# Mutating a minibinder against Mll8095

The target was the Mll8095 protein from Hyphomicrobiales.

Target sequence: MEIGTMQGTIAFLCAVSLGSAAQADALSDSRGTWMRDDGNAKVSIAPCGQQLCATNLWIGDTSKGEQVGDMLIMTLRPASQGMLAGKAYDPKRNRTYSMTLTVKKGGLTTRGCIGAGLICKSVRWTPAK

Starting binder: DEELEGGPSPKELVKNLKEAVRLAPEMPAQSEQSKSDLEELKELYKTQKAKYKEVKAAKSPKERRKLANEMYREVEKARKQLENN

In silico complex, binder last:
């Protein structure tokens, strides 16, 4: 019972969250303003309750049905280092897609899938102002 | 020569293709390539629907399995092509 002083040291070991912070920070690192690699969309990714919401801030060509203010509600959980996985709900169309979001220095990649993962499309995003 | 991964049944494959054709125009990031990809996806659905009819009509488990494997291979090839377009 004389390890009471060493229990403070165990608390410092729990602060090894620096490694866990890299994985936990995927949610934090996904937040911000992002430009899609085709140059046609700028979105804000921010928390919305227990989820993440991507909101269109700017759309260049609106003729294909993308509009400013359109929102995608993402229910994502850490899956591996730098990766979130889960679902994305489009309330405008009442559709749910599977999605992964991978965060790396200089950008992020979203991979959206339909048809139970049969058809997927990956999109790169870079930070925007 | 990787081990073959489990996949949807031929019926489920066709259902998933039908759903993909219906939803693809609504995915974000539409482009000229997206229009071409949609036409490829529609053709894939058409061919796989027809091949599924052959699967249902197969007279033996061996022939059924052969036809189903052809469906899976063709869809996987198209899936990779569409993602790379």
């Amino acid at each position: 019972m004389e390890i009471g002083t060493m229990q403070g040291t165990i608390a410092f070991l729990c602060a090894v969250s620096l490694g866990s912070a890299a994985q936990a920070d995927a949610l934090s690192d996904s937040r911000g303003t992002w430009m899609r690699d085709d140059g046609n969309a700028k979105v804000s990714i921010a928390p919305c309750g227990q989820q993440l919401c991507a909101t269109n801030l700017w759309i260049g060509d609106t003729s294909k049905g993308e509009q400013v203010g359109d929102m995608l509600i993402m229910t994502l959980r850490p899956a591996s280092q730098g990766m979130l996985a889960g679902k994305a709900y489009d309330p405008k169309r009442n559709r749910t897609y599977s999605m992964t979001l991978t965060v790396k220095k200089g950008g992020l990649t979203t991979r959206g899938c339909i048809g139970a993962g049969l058809i997927c499309k990956s999109v790169r995003w870079t930070p925007a102002k | 020569d990787e081990e073959l991964e489990g996949g949807p049944s031929p019926k489920e494959l066709v259902k998933n293709l039908k759903e993909a054709v219906r939803l693809a125009p609504e995915m974000p990031a539409q482009s000229e390539q997206s229009k071409s990809d949609l036409e490829e996806l529609k053709e894939l659905y058409k061919t796989q629907k027809a091949k599924y009819k052959e699967v249902k009509a197969a007279k033996s488990p061996k022939e059924r399995r052969k036809l189903a494997n052809e469906m899976y291979r063709e869809v996987e090839k198209a899936r990779k092509q569409l993602e790379n377009n």

All structures and binding effects described here were computational predictions, with no experimental measurements behind them.

## P28Q

P28Q was predicted to be deleterious, leaving the binder without a reliable docking position. Binder P28 sat in a loop and had no consistent target contact, so its role may have been indirect: proline restricts the backbone, and glutamine could have loosened the loop. The starting design remained the baseline.

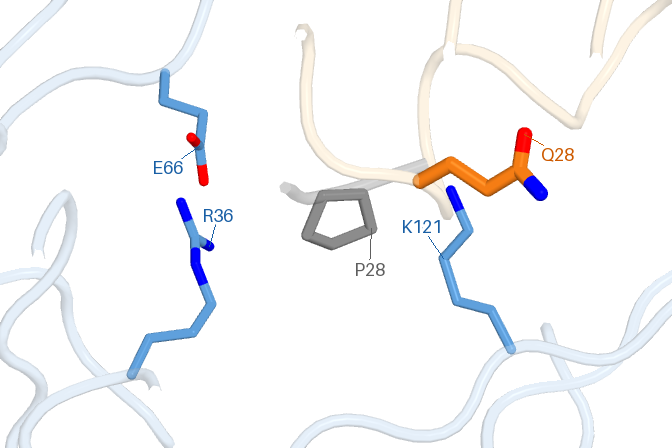
P28Q overlaid on the baseline pose near target R36, E66 and K121, with the old side chain gray, the new one orange and target residues blue. Dashes in these pictures mark polar contacts in a single prediction; the text follows the consensus of the predictions, so the two can differ.

## L23N

The calculation disfavored L23N. In helix 2, binder L23 had rested against target R95 and I114. The variant could not be placed with confidence, plausibly because a polar amide was a poor partner for I114.

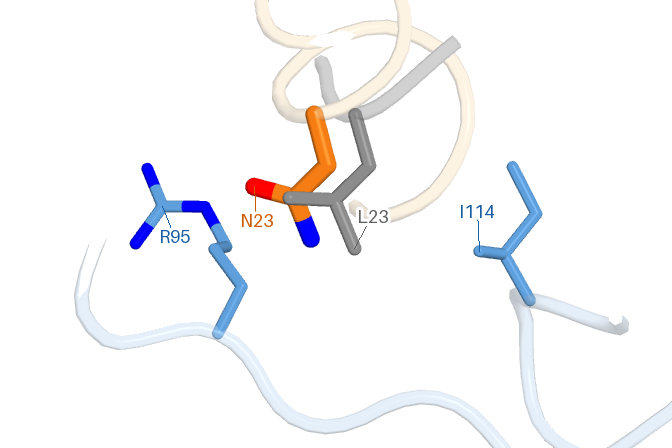
L23N overlaid on the baseline pose beside target R95 and I114.

## L17F, L23I and E26S

Together, L17F, L23I and E26S were predicted to be deleterious, and the binding mode became uncertain. Binder L17 had contacted target L118, while loop residue E26 had touched target R93 and formed a salt bridge with R95. Serine could not keep that charge pair, but both leucine replacements also changed the shape of the hydrophobic face, so no single cause stood out.

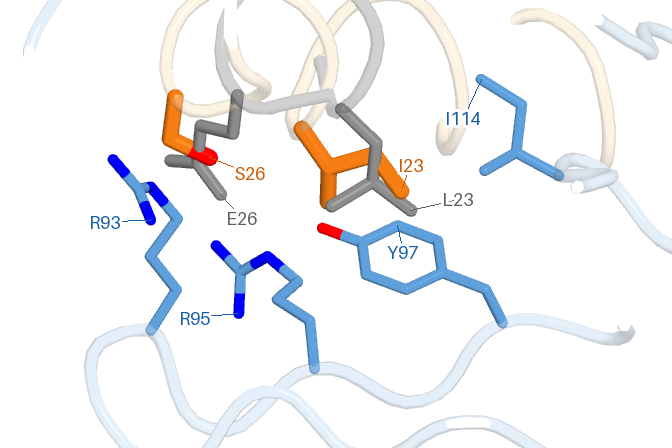
E26S and L23I overlaid on the baseline pose near target R93, R95, Y97 and I114.

## D37N

D37N was disfavored and gave no dependable pose. Binder D37, in helix 3, had only grazed target K121. Losing a negative charge near that lysine may have mattered, though so marginal a contact explained little.

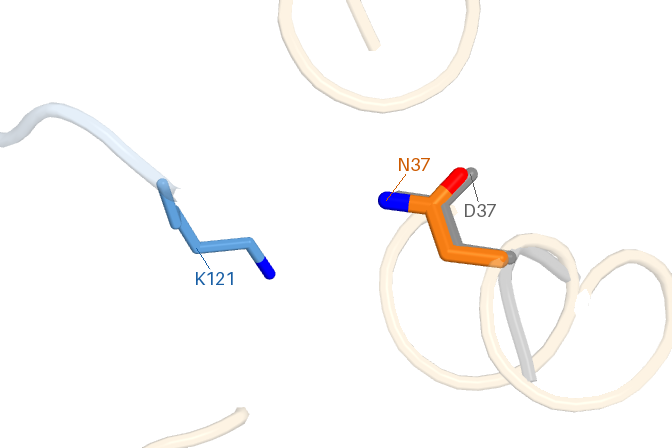
D37N overlaid on the baseline pose next to target K121.

## L23D, A24S and R79W

The combination of L23D, A24S and R79W was predicted to be deleterious, with no well-defined complex. Binder L23 and, marginally, A24 had touched target I114, and both became polar. In helix 4, binder R79 had lain against target L118, close to the like-charged R111. Tryptophan removed that potential repulsion, but its bulk or the added polarity near I114 may have cost more.

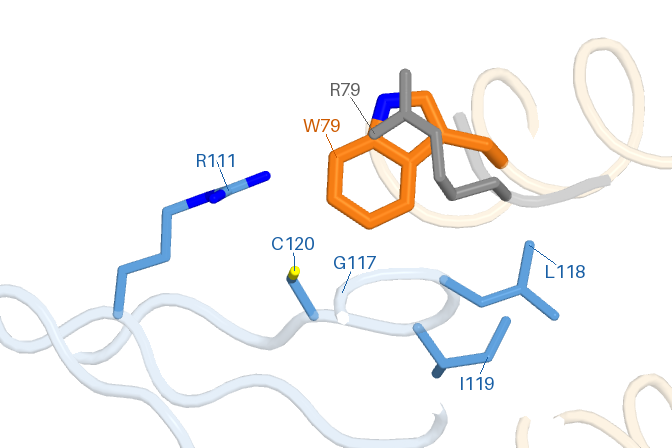
R79W overlaid on the baseline pose among target R111, G117, L118, I119 and C120.

## L23M, A24G and E26K

The calculation disfavored L23M, A24G and E26K as a set and could not settle on a pose. Methionine kept binder position 23 hydrophobic, glycine may have destabilized helix 2, and lysine reversed the charge that had paired with target R95. Their effects could not be separated.

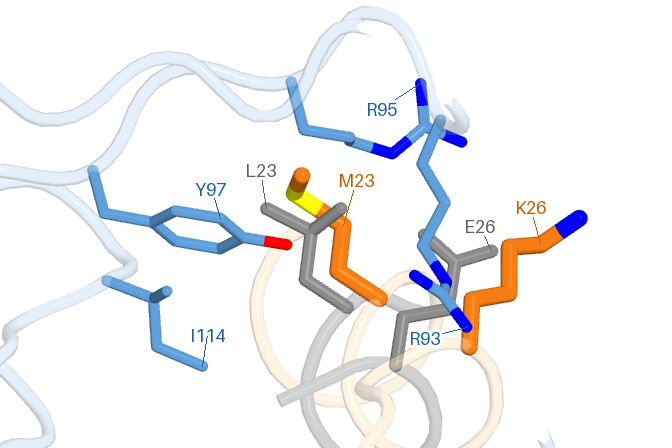
E26K and L23M overlaid on the baseline pose near target R93, R95, Y97 and I114.

## L13W

L13W was predicted to be deleterious. Binder L13, in helix 2, had met target L118 in a simple aliphatic contact. With tryptophan the docking became unreliable, suggesting that the large ring fitted poorly despite being hydrophobic.

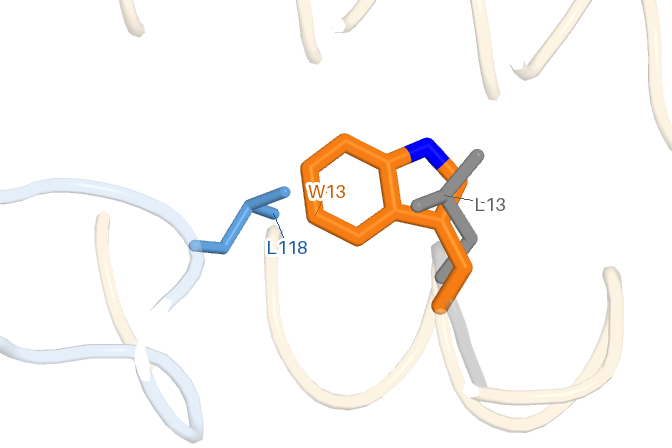
L13W overlaid on the baseline pose beside target L118.

## A20L, E26W and L82M

The variant carrying A20L, E26W and L82M was disfavored and lacked a trustworthy pose. Binder A20 had sat against target I114, and L82 had brushed target I119. Crowding at position 20 and loss of the E26 salt bridge were both possible causes. The starting design was still the baseline.

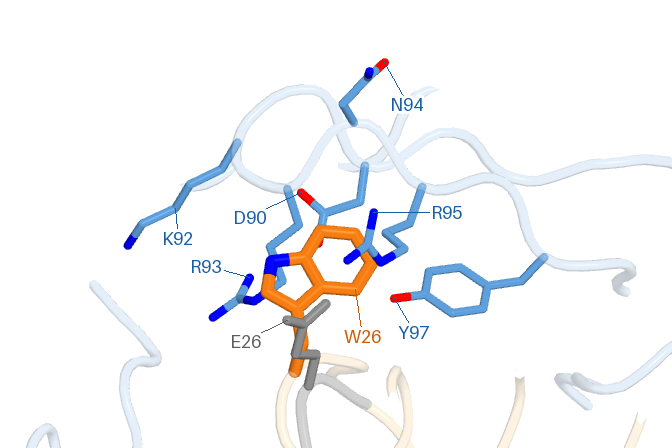
E26W overlaid on the baseline pose near target D90, K92, R93, N94, R95 and Y97.

## Q33H

Q33H was predicted to be beneficial and became the baseline. Neither glutamine nor histidine at this binder loop position held a persistent target contact in this comparison. Elsewhere, binder E19 gained contact with target G115, and N85 gained a backbone hydrogen bond with target K121. The benefit may have been indirect, since local contacts did not account for it.

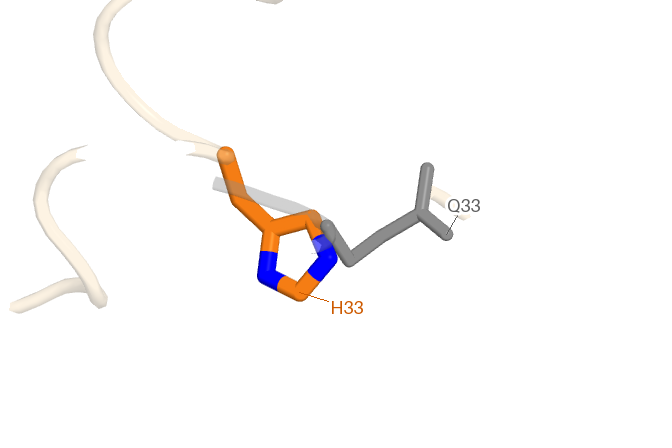
Q33H, with no target residue close enough to be drawn.

## L13R

The calculation disfavored L13R, and the binder's placement became uncertain. Arginine brought a long, charged side chain to the contact with target L118. Taken with L13W, this suggested that the site preferred a moderately sized aliphatic residue.

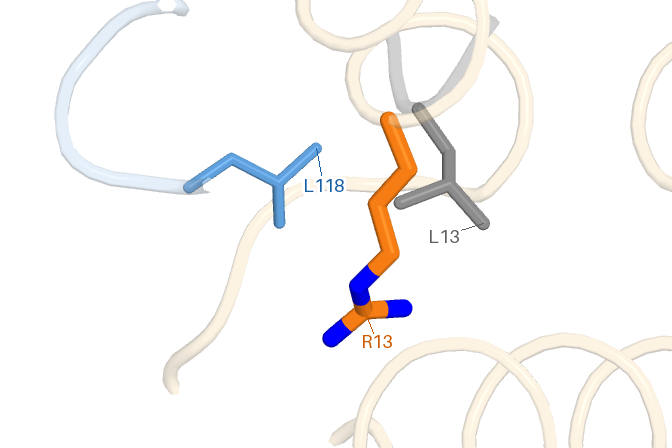
L13R beside target L118.

## E26K, S31F and E43D

E26K, S31F and E43D together were predicted to be strongly beneficial, and all three entered the baseline.

Binder S31, in the loop, had only skimmed target K64. F31 instead lay across target strand residues T110, R111, G112, K121 and V123. Glycine has no side chain, so G112 probably left room for a flat ring between its neighbors. Nearby, binder M27 gained contact with target G112 and P28 with D90, while binder Q30 formed a hydrogen bond to target T110.

In the preceding baseline, binder E26 had contacted target R93 and R95 and made a backbone hydrogen bond with Y97. K26 kept only the R95 contact, now between like charges. Binder position 43, in helix 3, made no lasting target contact with either residue. The contacts made S31F the likeliest contributor, but it was not tested alone.

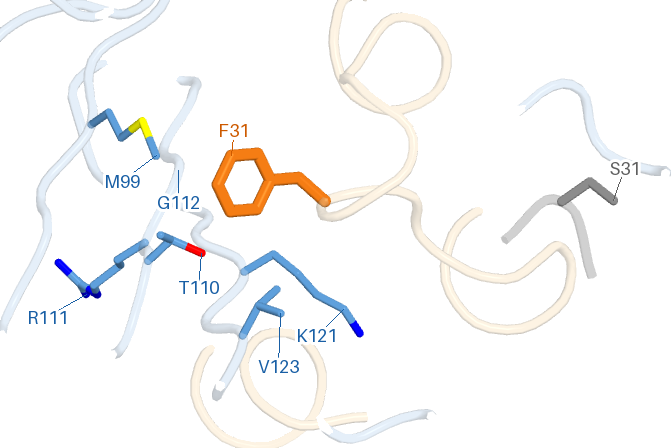
S31F among target M99, T110, R111, G112, K121 and V123, with the earlier binder overlaid on the variant's pose.

## L17Q, H33S and E83D

The calculation disfavored the combination of L17Q, H33S and E83D. Binder Q17 still reached target L118 but lacked the leucine's contact with I119. Binder H33 had by now settled against target K121, whereas serine only grazed K121 and I119.

In helix 4, binder E83 had contacted target R111, C120, K121 and S122, with a salt bridge to R111 and hydrogen bonds to S122, including one between backbones. The shorter D83 kept only the salt bridge. Binder L13 and N16 also lost target L118, and E19 lost G115. New contacts, including a salt bridge from binder E32 to target K64, apparently did not compensate.

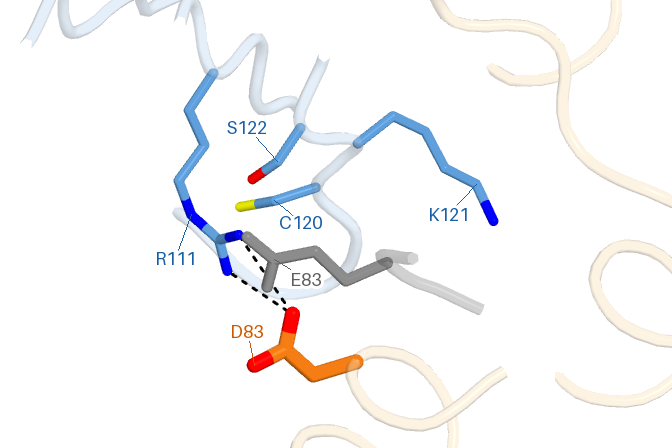
E83D near target R111, C120, K121 and S122.

## L17P, A29R and F31I

L17P, A29R and F31I were jointly predicted to be strongly deleterious, and no credible pose emerged. Proline could have disrupted helix 2 where binder L17 met target L118 and I119. Arginine added bulk where binder A29 touched target E66, and isoleucine removed the ring lying over target G112. Any of these could have contributed.

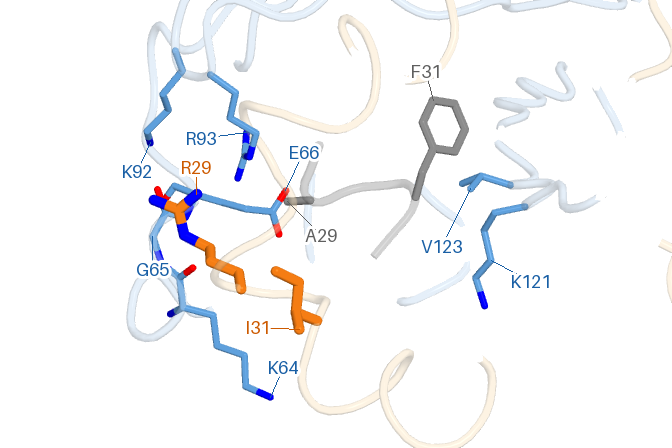
F31I and A29R overlaid on the baseline pose near target K64, G65, E66, K92, R93, K121 and V123.

## F31Y

F31Y was favored by the calculation and became the baseline. Binder Y31 kept the phenylalanine's contacts, reached target M99 and formed a hydrogen bond to target T110. Binder Q30 also gained contacts with target R36 and V123, although binder N16, K26 and M27 lost theirs with target L118, R95 and G112, respectively. The site appeared to suit an aromatic ring that also carried a polar group.

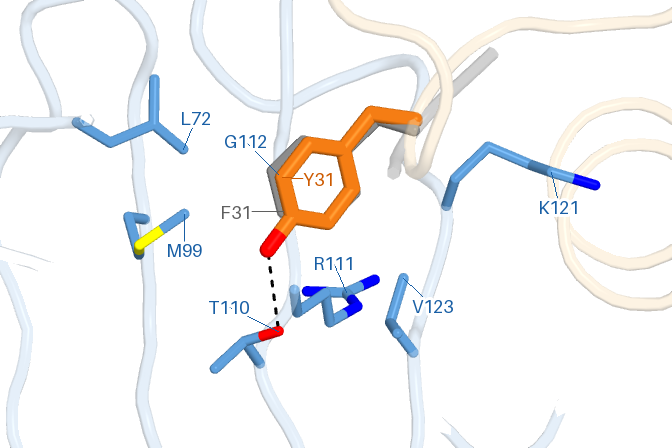
F31Y among target L72, M99, T110, R111, G112, K121 and V123.

## N85D

N85D was predicted to be neutral and was not carried forward. The binder's C-terminal residue traded a glancing contact with target K121 for equally faint ones with S122 and R124. Binder N16 regained target L118, and E83 gained contacts with target K121 and S122, without a net benefit. The terminus was probably too peripheral for the extra charge to matter.

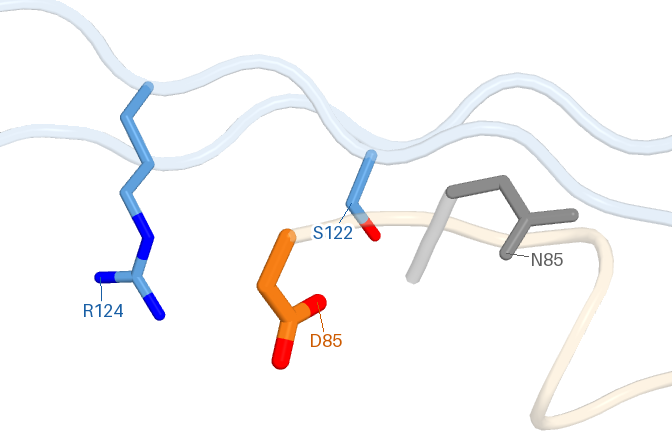
N85D near target S122 and R124, with the earlier binder overlaid on the variant's pose.

## Y31N

Y31N was strongly disfavored. Binder N31 touched target Y97 and G112 and hydrogen-bonded to Y97 and the K121 backbone, but gave up the ring's broad coverage and its hydrogen bond to T110. Binder Q30 lost target R36 and V123, while helix 2 gained contacts with target L118, I119 and R95. This single mutation suggested that hydrogen bonds could not substitute for aromatic packing here.

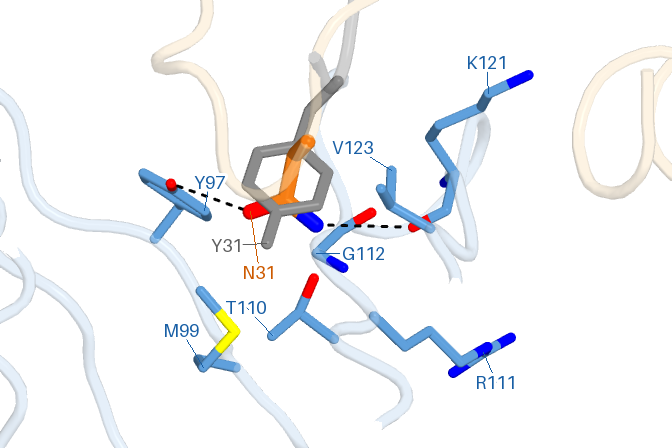
Y31N among target Y97, M99, T110, R111, G112, K121 and V123.

## The resulting design

The best design was the F31Y variant, which differed from the start by E26K, S31Y, Q33H and E43D. The calculation strongly favored it over the starting binder and modelled its interface with confidence.

Final sequence: DEELEGGPSPKELVKNLKEAVRLAPKMPAQYEHSKSDLEELKDLYKTQKAKYKEVKAAKSPKERRKLANEMYREVEKARKQLENN

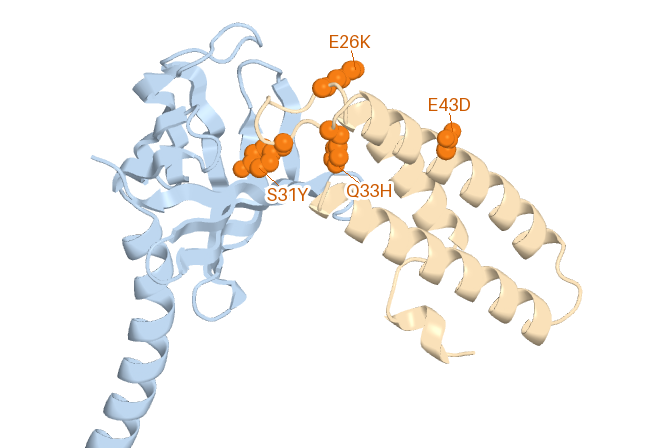
The final complex, with the target pale blue, the binder pale orange and side chains that differ from the start as orange spheres.

## What the predictions favored for this target

The clearest preference was for an aromatic residue at binder position 31, covering the target strands around G112. Tyrosine, with its hydrogen bond to T110, did best, and asparagine was a poor substitute.

The predictions also favored a mostly aliphatic face against target I114, L118 and I119, supplied by binder L13, L17, A20, L23, M27, L41 and V75. Single mutations argued against bulk or charge at position 13 and a polar amide at 23. At the edge, binder E83 paired with target R111 and hydrogen-bonded to S122, while R79 hydrogen-bonded to the target backbone at G117 and L118. The case for keeping these two rested on contacts and combined mutations.

Binder P28, which ended up against target Y97, was favored over glutamine, D37 over asparagine, and H33 over glutamine. K26 and D43 were carried along without evidence of individual benefit, and K26 remained near the like-charged target R95. Above all, the predictions favored keeping the ring at 31 and avoiding polar or oversized replacements on the aliphatic face.